# Reading a Nanobody Interface, One Mutation at a Time

The target is a putative lactoylglutathione lyase from Gallaecimonas pentaromativorans; the sequence shown may be one domain of it.

Target sequence: MKTQTMVLFYVNDCAKSQALYQALLARPAAQHSTDFAMFALDGGSFVALKSRQSVLPETLPAAGAAELVLLVGDISDVNRSFEHWRELGLRITQQPQAMPFGYTFVAEDFDGHLLRVCCPAK

Starting nanobody, numbered sequentially from its first residue: QVQLVESGGGSVQAGGSLRLSCAASGTISSFFAVGWFRQAPGKEREGVAALNQKINYAYYADSVKGRFTVSLDNAKNTVYLQMNSLKPEDTALYYCAATYKYSLYVLEVEKMDYWGQGTQVTVSA

Predicted starting complex, target first:
């Protein structure tokens, strides 16, 4: 059977992070509750937010050891996303630039989760 | 030139309510964030409540969460702070503030570019 992928981010305030992710993904959560919000991504995967306080074990590692990477087809999509996310107030941890693997930038959410938009190199 | 003018302050007994208003000379919906800060005698100015207009989310200091509500009326170009269940520790000079700076962290004093003159709120036991 095929599996579907969901990346789960632990957050300090699920409602606050849901408002941010709704704006940066330009879509409402597909499913949500007081301590959880799930967003459908293009291609059938999901990113979700879970309140850190409702997870066992009680203590979890800090964010920043992984990235969510959104792959896009054009450099213009990277630049458009960069301006959109910058104007939402996300901290840009890597400015848009060419790397061996593609043209890309990195932003950081409320909790330090890293979000990358990348147009892969051909 | 942006001007922010607060009104609605006054004296009230503990448990009471007040509604503060802040009128802006410019278009208030064009700010990235607008909100309320306060300074009690002998204390540093602190964030109370603010609206991030890009993600449409209201932030509250822990000490006021559940009791205060920030809201905005674009037609009247005014931001409000509804203060319910007031306590003596809410006594302070309340400032309206706004910024065009992009930041996820809107309750920090250093993020705000424009400030009103303040309106006094006094809560007696």

Every structure here is computed rather than measured, and each effect described rests on how a structure prediction model scores the interface.

## CDR1 and CDR3 beside target residues 86 to 89

Step 1. The starting design is the current lead. In its CDR1, Phe32 packs on the target's Leu88 and Gly89; in its CDR3, Tyr102 lies against the target's Arg86 and Glu87. What happens if Phe32 to Val and Tyr102 to Asn are made together?

Prediction: The pair is disfavored by the calculation, and the starting design remains the current lead. Val32 has no lasting contact with the target, and Asn102 keeps only Glu87. Nearby, the binder's Leu104 loses its backbone hydrogen bond with Gly89 and its packing on Asp109, while the binder's Tyr105 now packs on the target's Phe110. A likely reason is that both new side chains are smaller and lack a ring, though the step cannot say which mutation matters more.

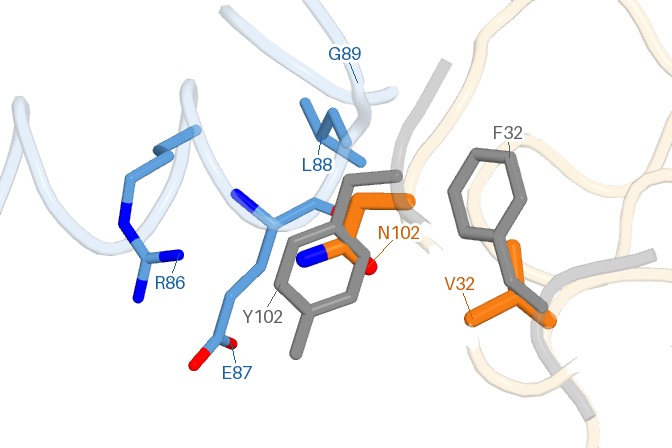
Close-up of Phe32 to Val and Tyr102 to Asn, with the old side chains in gray, the new ones in orange and the target's Arg86, Glu87, Leu88 and Gly89 in blue. In every panel, a dashed line is a polar contact in that particular model; the text follows the consensus of the predictions, so the two can differ.

Step 2. Ser103, also in CDR3, makes only slight contact with the target's Gly89. Does a longer side chain find more to hold in Ser103 to Gln?

Prediction: This mutation is expected to hurt, and by a large margin, so the lead is unchanged. The model does not place the variant with confidence, which leaves no new contacts to interpret. One inference is size: glutamine is much bulkier than serine and may not fit so close to the target.

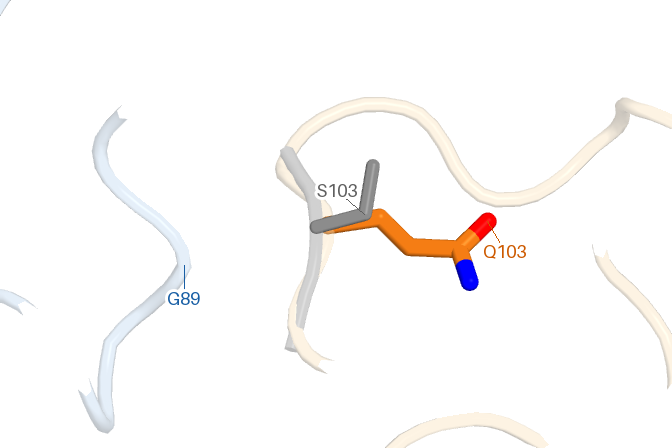
Close-up of Ser103 to Gln, with the target's Gly89.

## CDR2 along the target's helix and Leu88

Step 3. In CDR2, Ile55 packs on the target's Ala19, Leu20, Ala23 and Phe110, and Tyr57 packs on its Ala15, Lys16 and Ala19. How does the design respond to Ile55 to Val with Tyr57 to Pro?

Prediction: The pair is computed to be strongly unfavorable, and the current lead stays. The variant's position on the target is too uncertain to read contacts from. Both mutations shrink a side chain that covers the helix, which may be the cause, but the pair alone does not divide the blame.

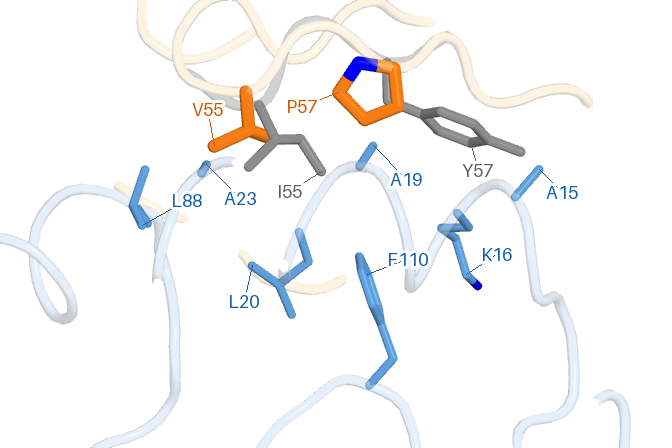
Close-up of Ile55 to Val and Tyr57 to Pro, laid onto the earlier design's pose, with the target's Ala15, Lys16, Ala19, Leu20, Ala23, Leu88 and Phe110.

Step 4. Now Ile55 to Val is tried alone, with Tyr57 left in place. Valine is also greasy and only one carbon smaller, so is the swap tolerated in that same pocket of Ala19, Leu20, Ala23 and Phe110?

Prediction: Even alone, the mutation is heavily disfavored by the calculation, and the lead does not change. Again no dependable contacts can be reported. The small loss of greasy bulk is the probable reason. Valine by itself is therefore enough for a large predicted loss, while the share owed to proline at position 57 in the previous step stays unknown.

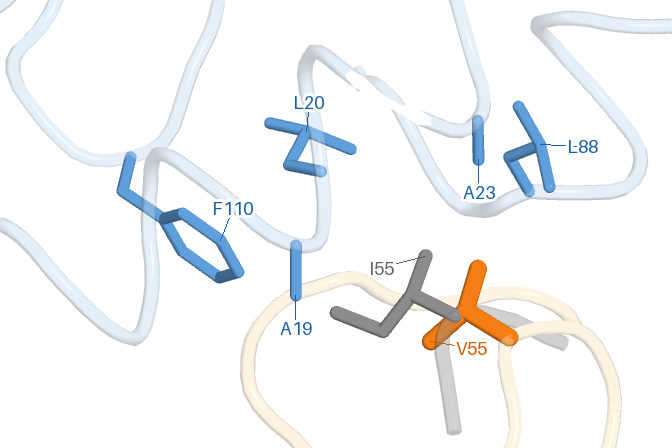
Close-up of Ile55 to Val, with the target's Ala19, Leu20, Ala23, Leu88 and Phe110.

Step 5. Asn52 in CDR2 only grazes the target's Leu88, and Met112 in CDR3 has no lasting target contact. What do Asn52 to His and Met112 to Tyr do together?

Prediction: The pair is expected to help, and the design carrying both becomes the current lead. The side chain of His52 forms a hydrogen bond to the backbone of the target's Leu88, whereas Tyr112 still has no contact. The new polar bond is a plausible source of the gain, but the two mutations were never separated, so Tyr112 may contribute too.

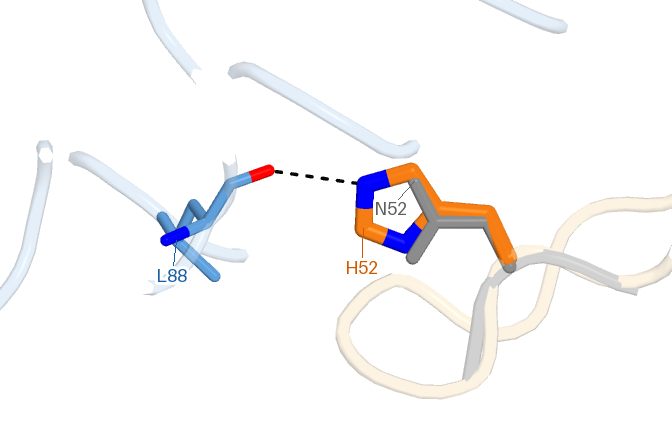
Close-up of Asn52 to His, with the target's Leu88.

## CDR3's Leu104 and CDR2's Lys54

Step 6. Leu104, in CDR3, packs on the target's Leu20, Gly89, Leu90, Asp109 and Phe110, and its backbone hydrogen-bonds with the backbone of Gly89. Can a large aromatic side chain take over, in Leu104 to Tyr?

Prediction: It is computed to be highly unfavorable, and the lead with His52 and Tyr112 is kept. The variant has no reliably predicted placement. Tyrosine is larger than leucine and carries a polar hydroxyl, so a poor fit among so many neighbors is a reasonable inference.

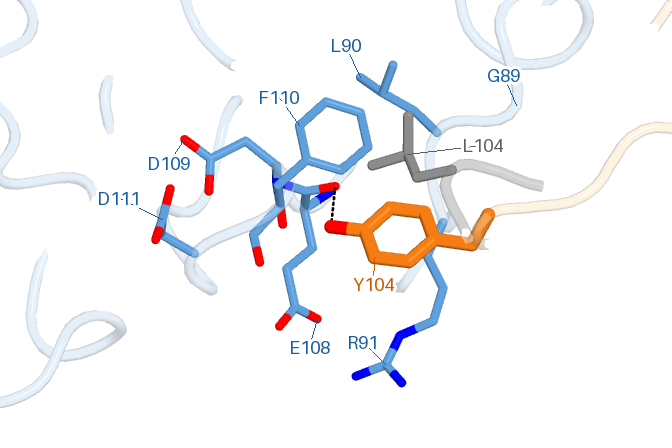
Close-up of Leu104 to Tyr, with the target's Gly89, Leu90, Arg91, Glu108, Asp109, Phe110 and Asp111.

Step 7. Lys54 in CDR2 packs on the target's Leu88, and Tyr102 in CDR3 on its Arg86 and Glu87. What follows from Lys54 to Glu plus Tyr102 to Leu?

Prediction: The calculation disfavors this pair by a wide margin, and the current lead holds. No trustworthy contacts emerge for either new residue. One mutation reverses a charge and the other removes an aromatic ring; either could be responsible, or both.

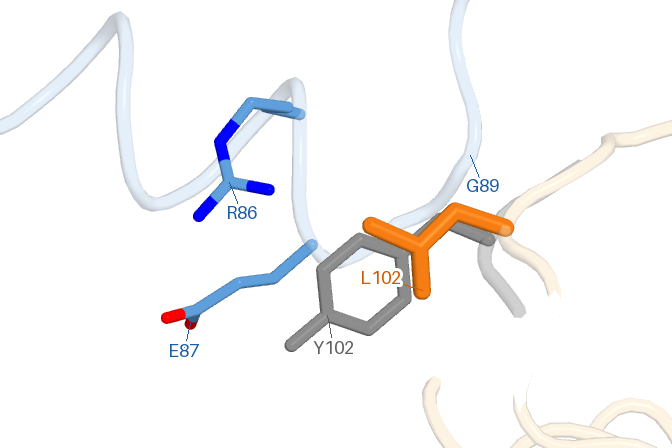
Close-up of Tyr102 to Leu, with the target's Arg86, Glu87 and Gly89.

Step 8. Lys54 changes alone this time. Since it packs on a greasy residue, the target's Leu88, would a greasy partner suit the spot better, as in Lys54 to Leu?

Prediction: The mutation is expected to hurt badly, so the lead stays as it is. Yet Leu54 still packs on Leu88, so the contacts do not explain the result. Loss of the positive charge is one possibility, and it would also fit the glutamate variant.

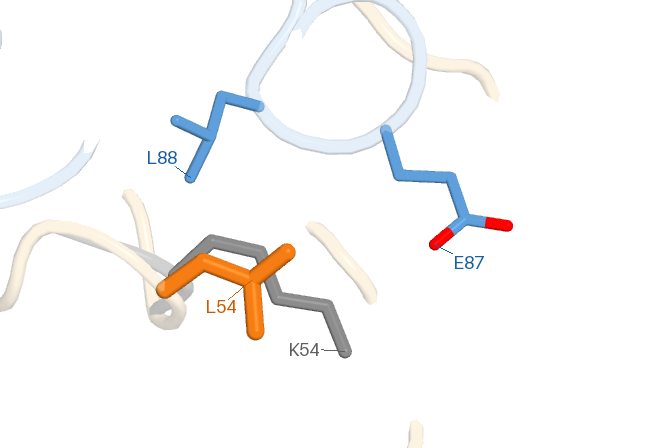
Close-up of Lys54 to Leu, with the target's Glu87 and Leu88.

Step 9. In the current lead, Ile55 packs on the target's Ala19 and Leu20, and Leu104 keeps its wide set of neighbors and its backbone bond with Gly89. What if Ile55 to Arg is joined by Leu104 to Met?

Prediction: A large loss is computed for this unfavorable pair, and the lead is retained. The predicted placement is too unsure to show what either residue touches. Arginine brings a charge to a greasy site, a likely problem, but methionine's part cannot be judged from this step.

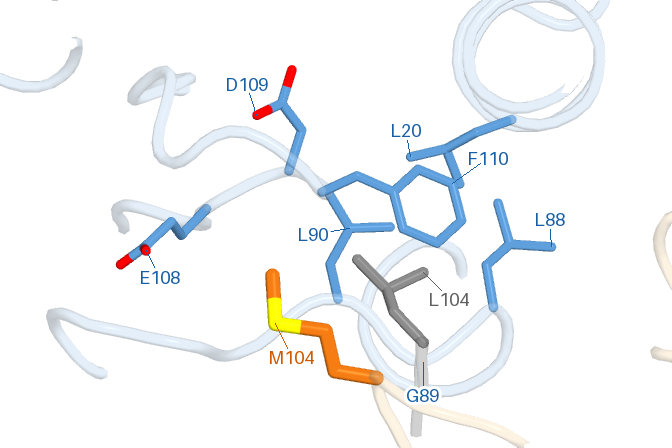
Close-up of Leu104 to Met, laid onto the earlier design's pose, with the target's Leu20, Leu88, Gly89, Leu90, Glu108, Asp109 and Phe110.

Step 10. Tyr59 in CDR2 packs on the target's Lys16 and Phe110. Combine Tyr59 to Phe with Leu104 to Lys: does a charged side chain at position 104 find a partner, and does that pay?

Prediction: It finds one, but the pair is disfavored by the calculation, and the lead remains. Phe59 keeps both of Tyr59's contacts. Lys104 forms a salt bridge with the target's Glu108, its side chain hydrogen-bonds to the backbone of Asp109, and its own backbone still bonds with Gly89. It packs on Leu90 and Phe110 but no longer on Leu20. Perhaps the new polar contacts do not repay the lost greasy packing, though Phe59 may also play a part.

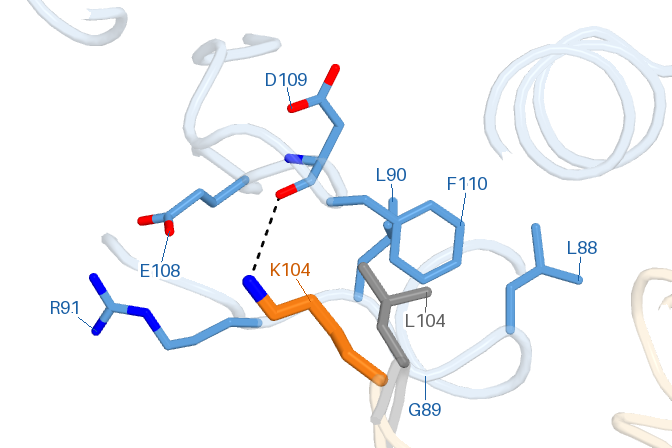
Close-up of Leu104 to Lys, with the target's Leu88, Gly89, Leu90, Arg91, Glu108, Asp109 and Phe110.

## The aromatic residues and CDR2's far end

Step 11. Phe32 packs on the target's Leu88 and Gly89, and the side chain of the binder's Tyr105 hydrogen-bonds to the backbone of the target's Phe110. Are the rings needed, or will Phe32 to Leu and Tyr105 to Leu serve?

Prediction: The double change is computed to be unfavorable, and the current lead stands. Leu32 makes only passing contact with Glu87 and Leu88, and Leu105 has no lasting contact. Ile55 also loses Ala19, and Leu104 loses Asp109. Leucine has neither a ring nor a hydroxyl, which fits the missing contacts, but the two effects are not separated.

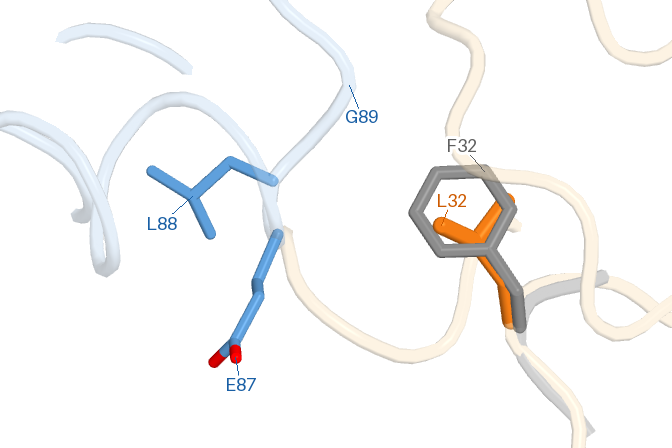
Close-up of Phe32 to Leu, with the target's Glu87, Leu88 and Gly89.

Step 12. Tyr59 packs on the target's Lys16 and Phe110. What if the ring is given up for a small acid, in Tyr59 to Asp?

Prediction: This single mutation is favored by the calculation, and the design with Asp59 becomes the current lead. Asp59 forms a salt bridge with Lys16 and gives up the packing on Phe110. Attraction between opposite charges is the likely reason.

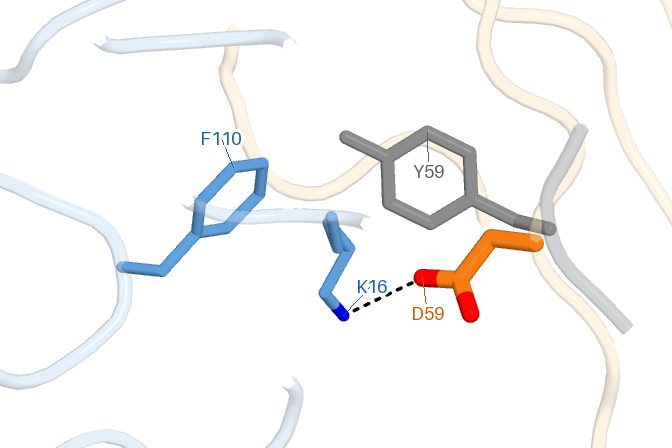
Close-up of Tyr59 to Asp, with the target's Lys16 and Phe110.

Step 13. Ala58 in CDR2 and the binder's own Glu108 in CDR3 have no lasting contact with the target. Can Ala58 to Pro and Glu108 to Asp matter at all?

Prediction: They are expected to help, and the design with both becomes the current lead. Neither Pro58 nor Asp108 gains a target contact, so the contacts do not explain the benefit, and it cannot be assigned to one mutation.

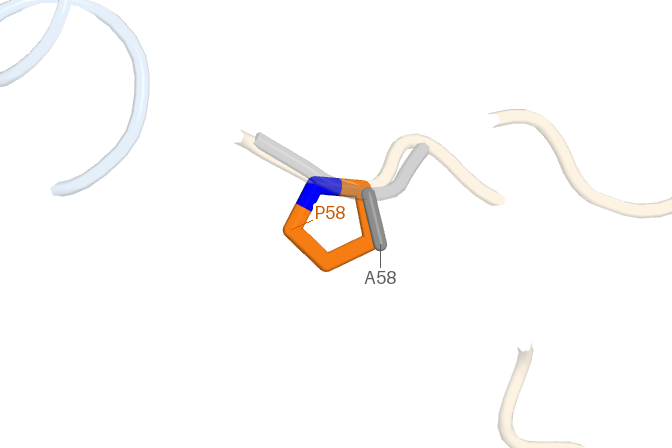
Close-up of Ala58 to Pro, with no target residue close enough to be drawn.

Step 14. Tyr57 packs on the target's Ala15, Lys16 and Ala19, and Leu104 on its Leu20, Gly89, Leu90, Asp109 and Phe110. How do two polar amides fare, in Tyr57 to Gln and Leu104 to Asn?

Prediction: The pair is expected to hurt severely, leaving the lead in place. The model cannot settle on a placement for the variant. Both positions trade greasy surface for polar groups, a probable cause, but their shares are unknown.

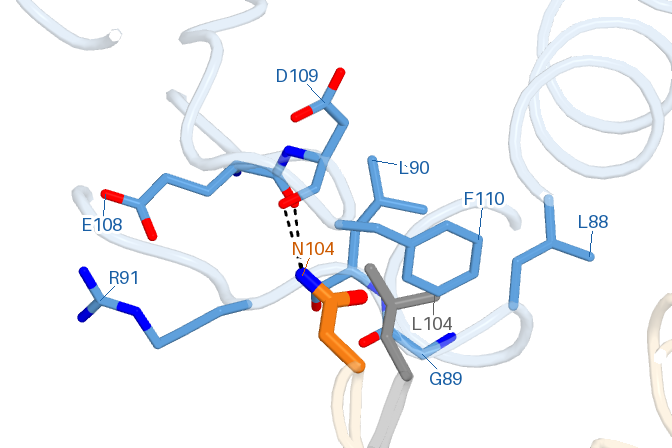
Close-up of Leu104 to Asn, with the target's Leu88, Gly89, Leu90, Arg91, Glu108, Asp109 and Phe110.

Step 15. Tyr57 comes up again, with its contacts to Ala15, Lys16 and Ala19 intact, beside Glu110 of CDR3, which touches nothing on the target. Does Tyr57 to Phe with Glu110 to Asp shift the balance?

Prediction: The pair is computed to be neutral, neither favorable nor unfavorable, and the lead is not replaced. Phe57 keeps all three contacts, and Asp110 makes none. The ring, rather than the hydroxyl, seems to do the work at position 57.

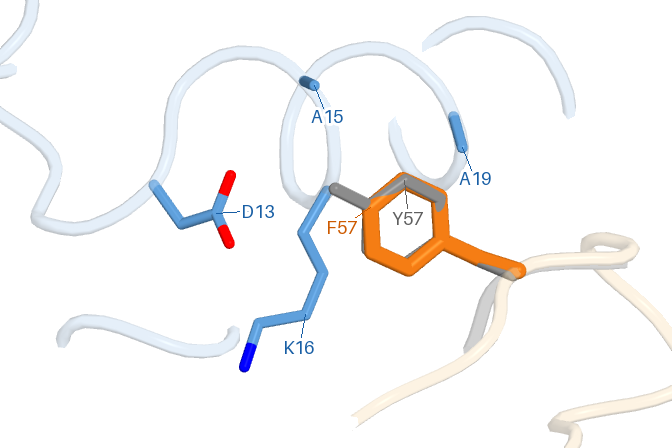
Close-up of Tyr57 to Phe, with the target's Asp13, Ala15, Lys16 and Ala19.

## The whole interface

The overall best is the lead from step 13, carrying His52, Pro58, Asp59, Asp108 and Tyr112. It is computed to be far more favorable than the starting design.

Final design: QVQLVESGGGSVQAGGSLRLSCAASGTISSFFAVGWFRQAPGKEREGVAALHQKINYPDYADSVKGRFTVSLDNAKNTVYLQMNSLKPEDTALYYCAATYKYSLYVLDVEKYDYWGQGTQVTVSA

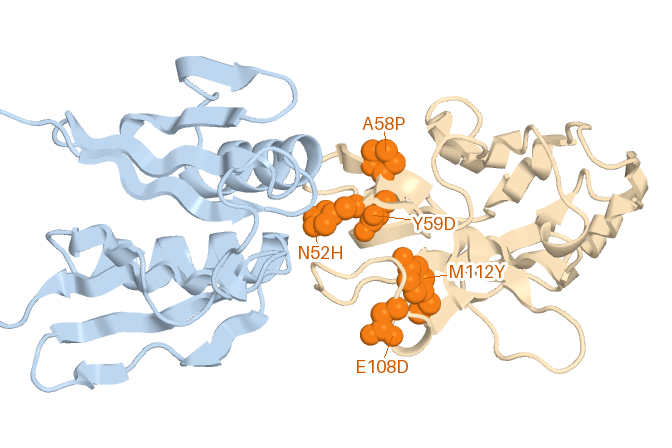
The whole final complex, with the target in pale blue, the binder in pale orange and the side chains that differ from the start as orange spheres.

## What this target wants from a binder

The predictions favor a greasy center. Position 55 wants isoleucine, over the target's Ala19, Leu20 and Phe110: valine alone is costly, and arginine fails in a pair. Position 104 wants leucine; tyrosine alone is strongly disfavored, and methionine, lysine and asparagine all appear in losing pairs.

Around that center, position 57 seems to want an aromatic ring, since phenylalanine is tolerated while proline and glutamine occur only in losing pairs. Phe32, Tyr102 and Tyr105 are also best kept, although their replacements were never tested singly. Polar groups pay where they meet a partner at the edge: Asp59 with the target's Lys16, and probably His52 with the backbone of Leu88.

The predictions also favor keeping Ser103 small and Lys54 as lysine, though contacts do not explain the latter. What to avoid is trimming or charging the greasy center, even when, as with Lys104, the new charge finds a partner.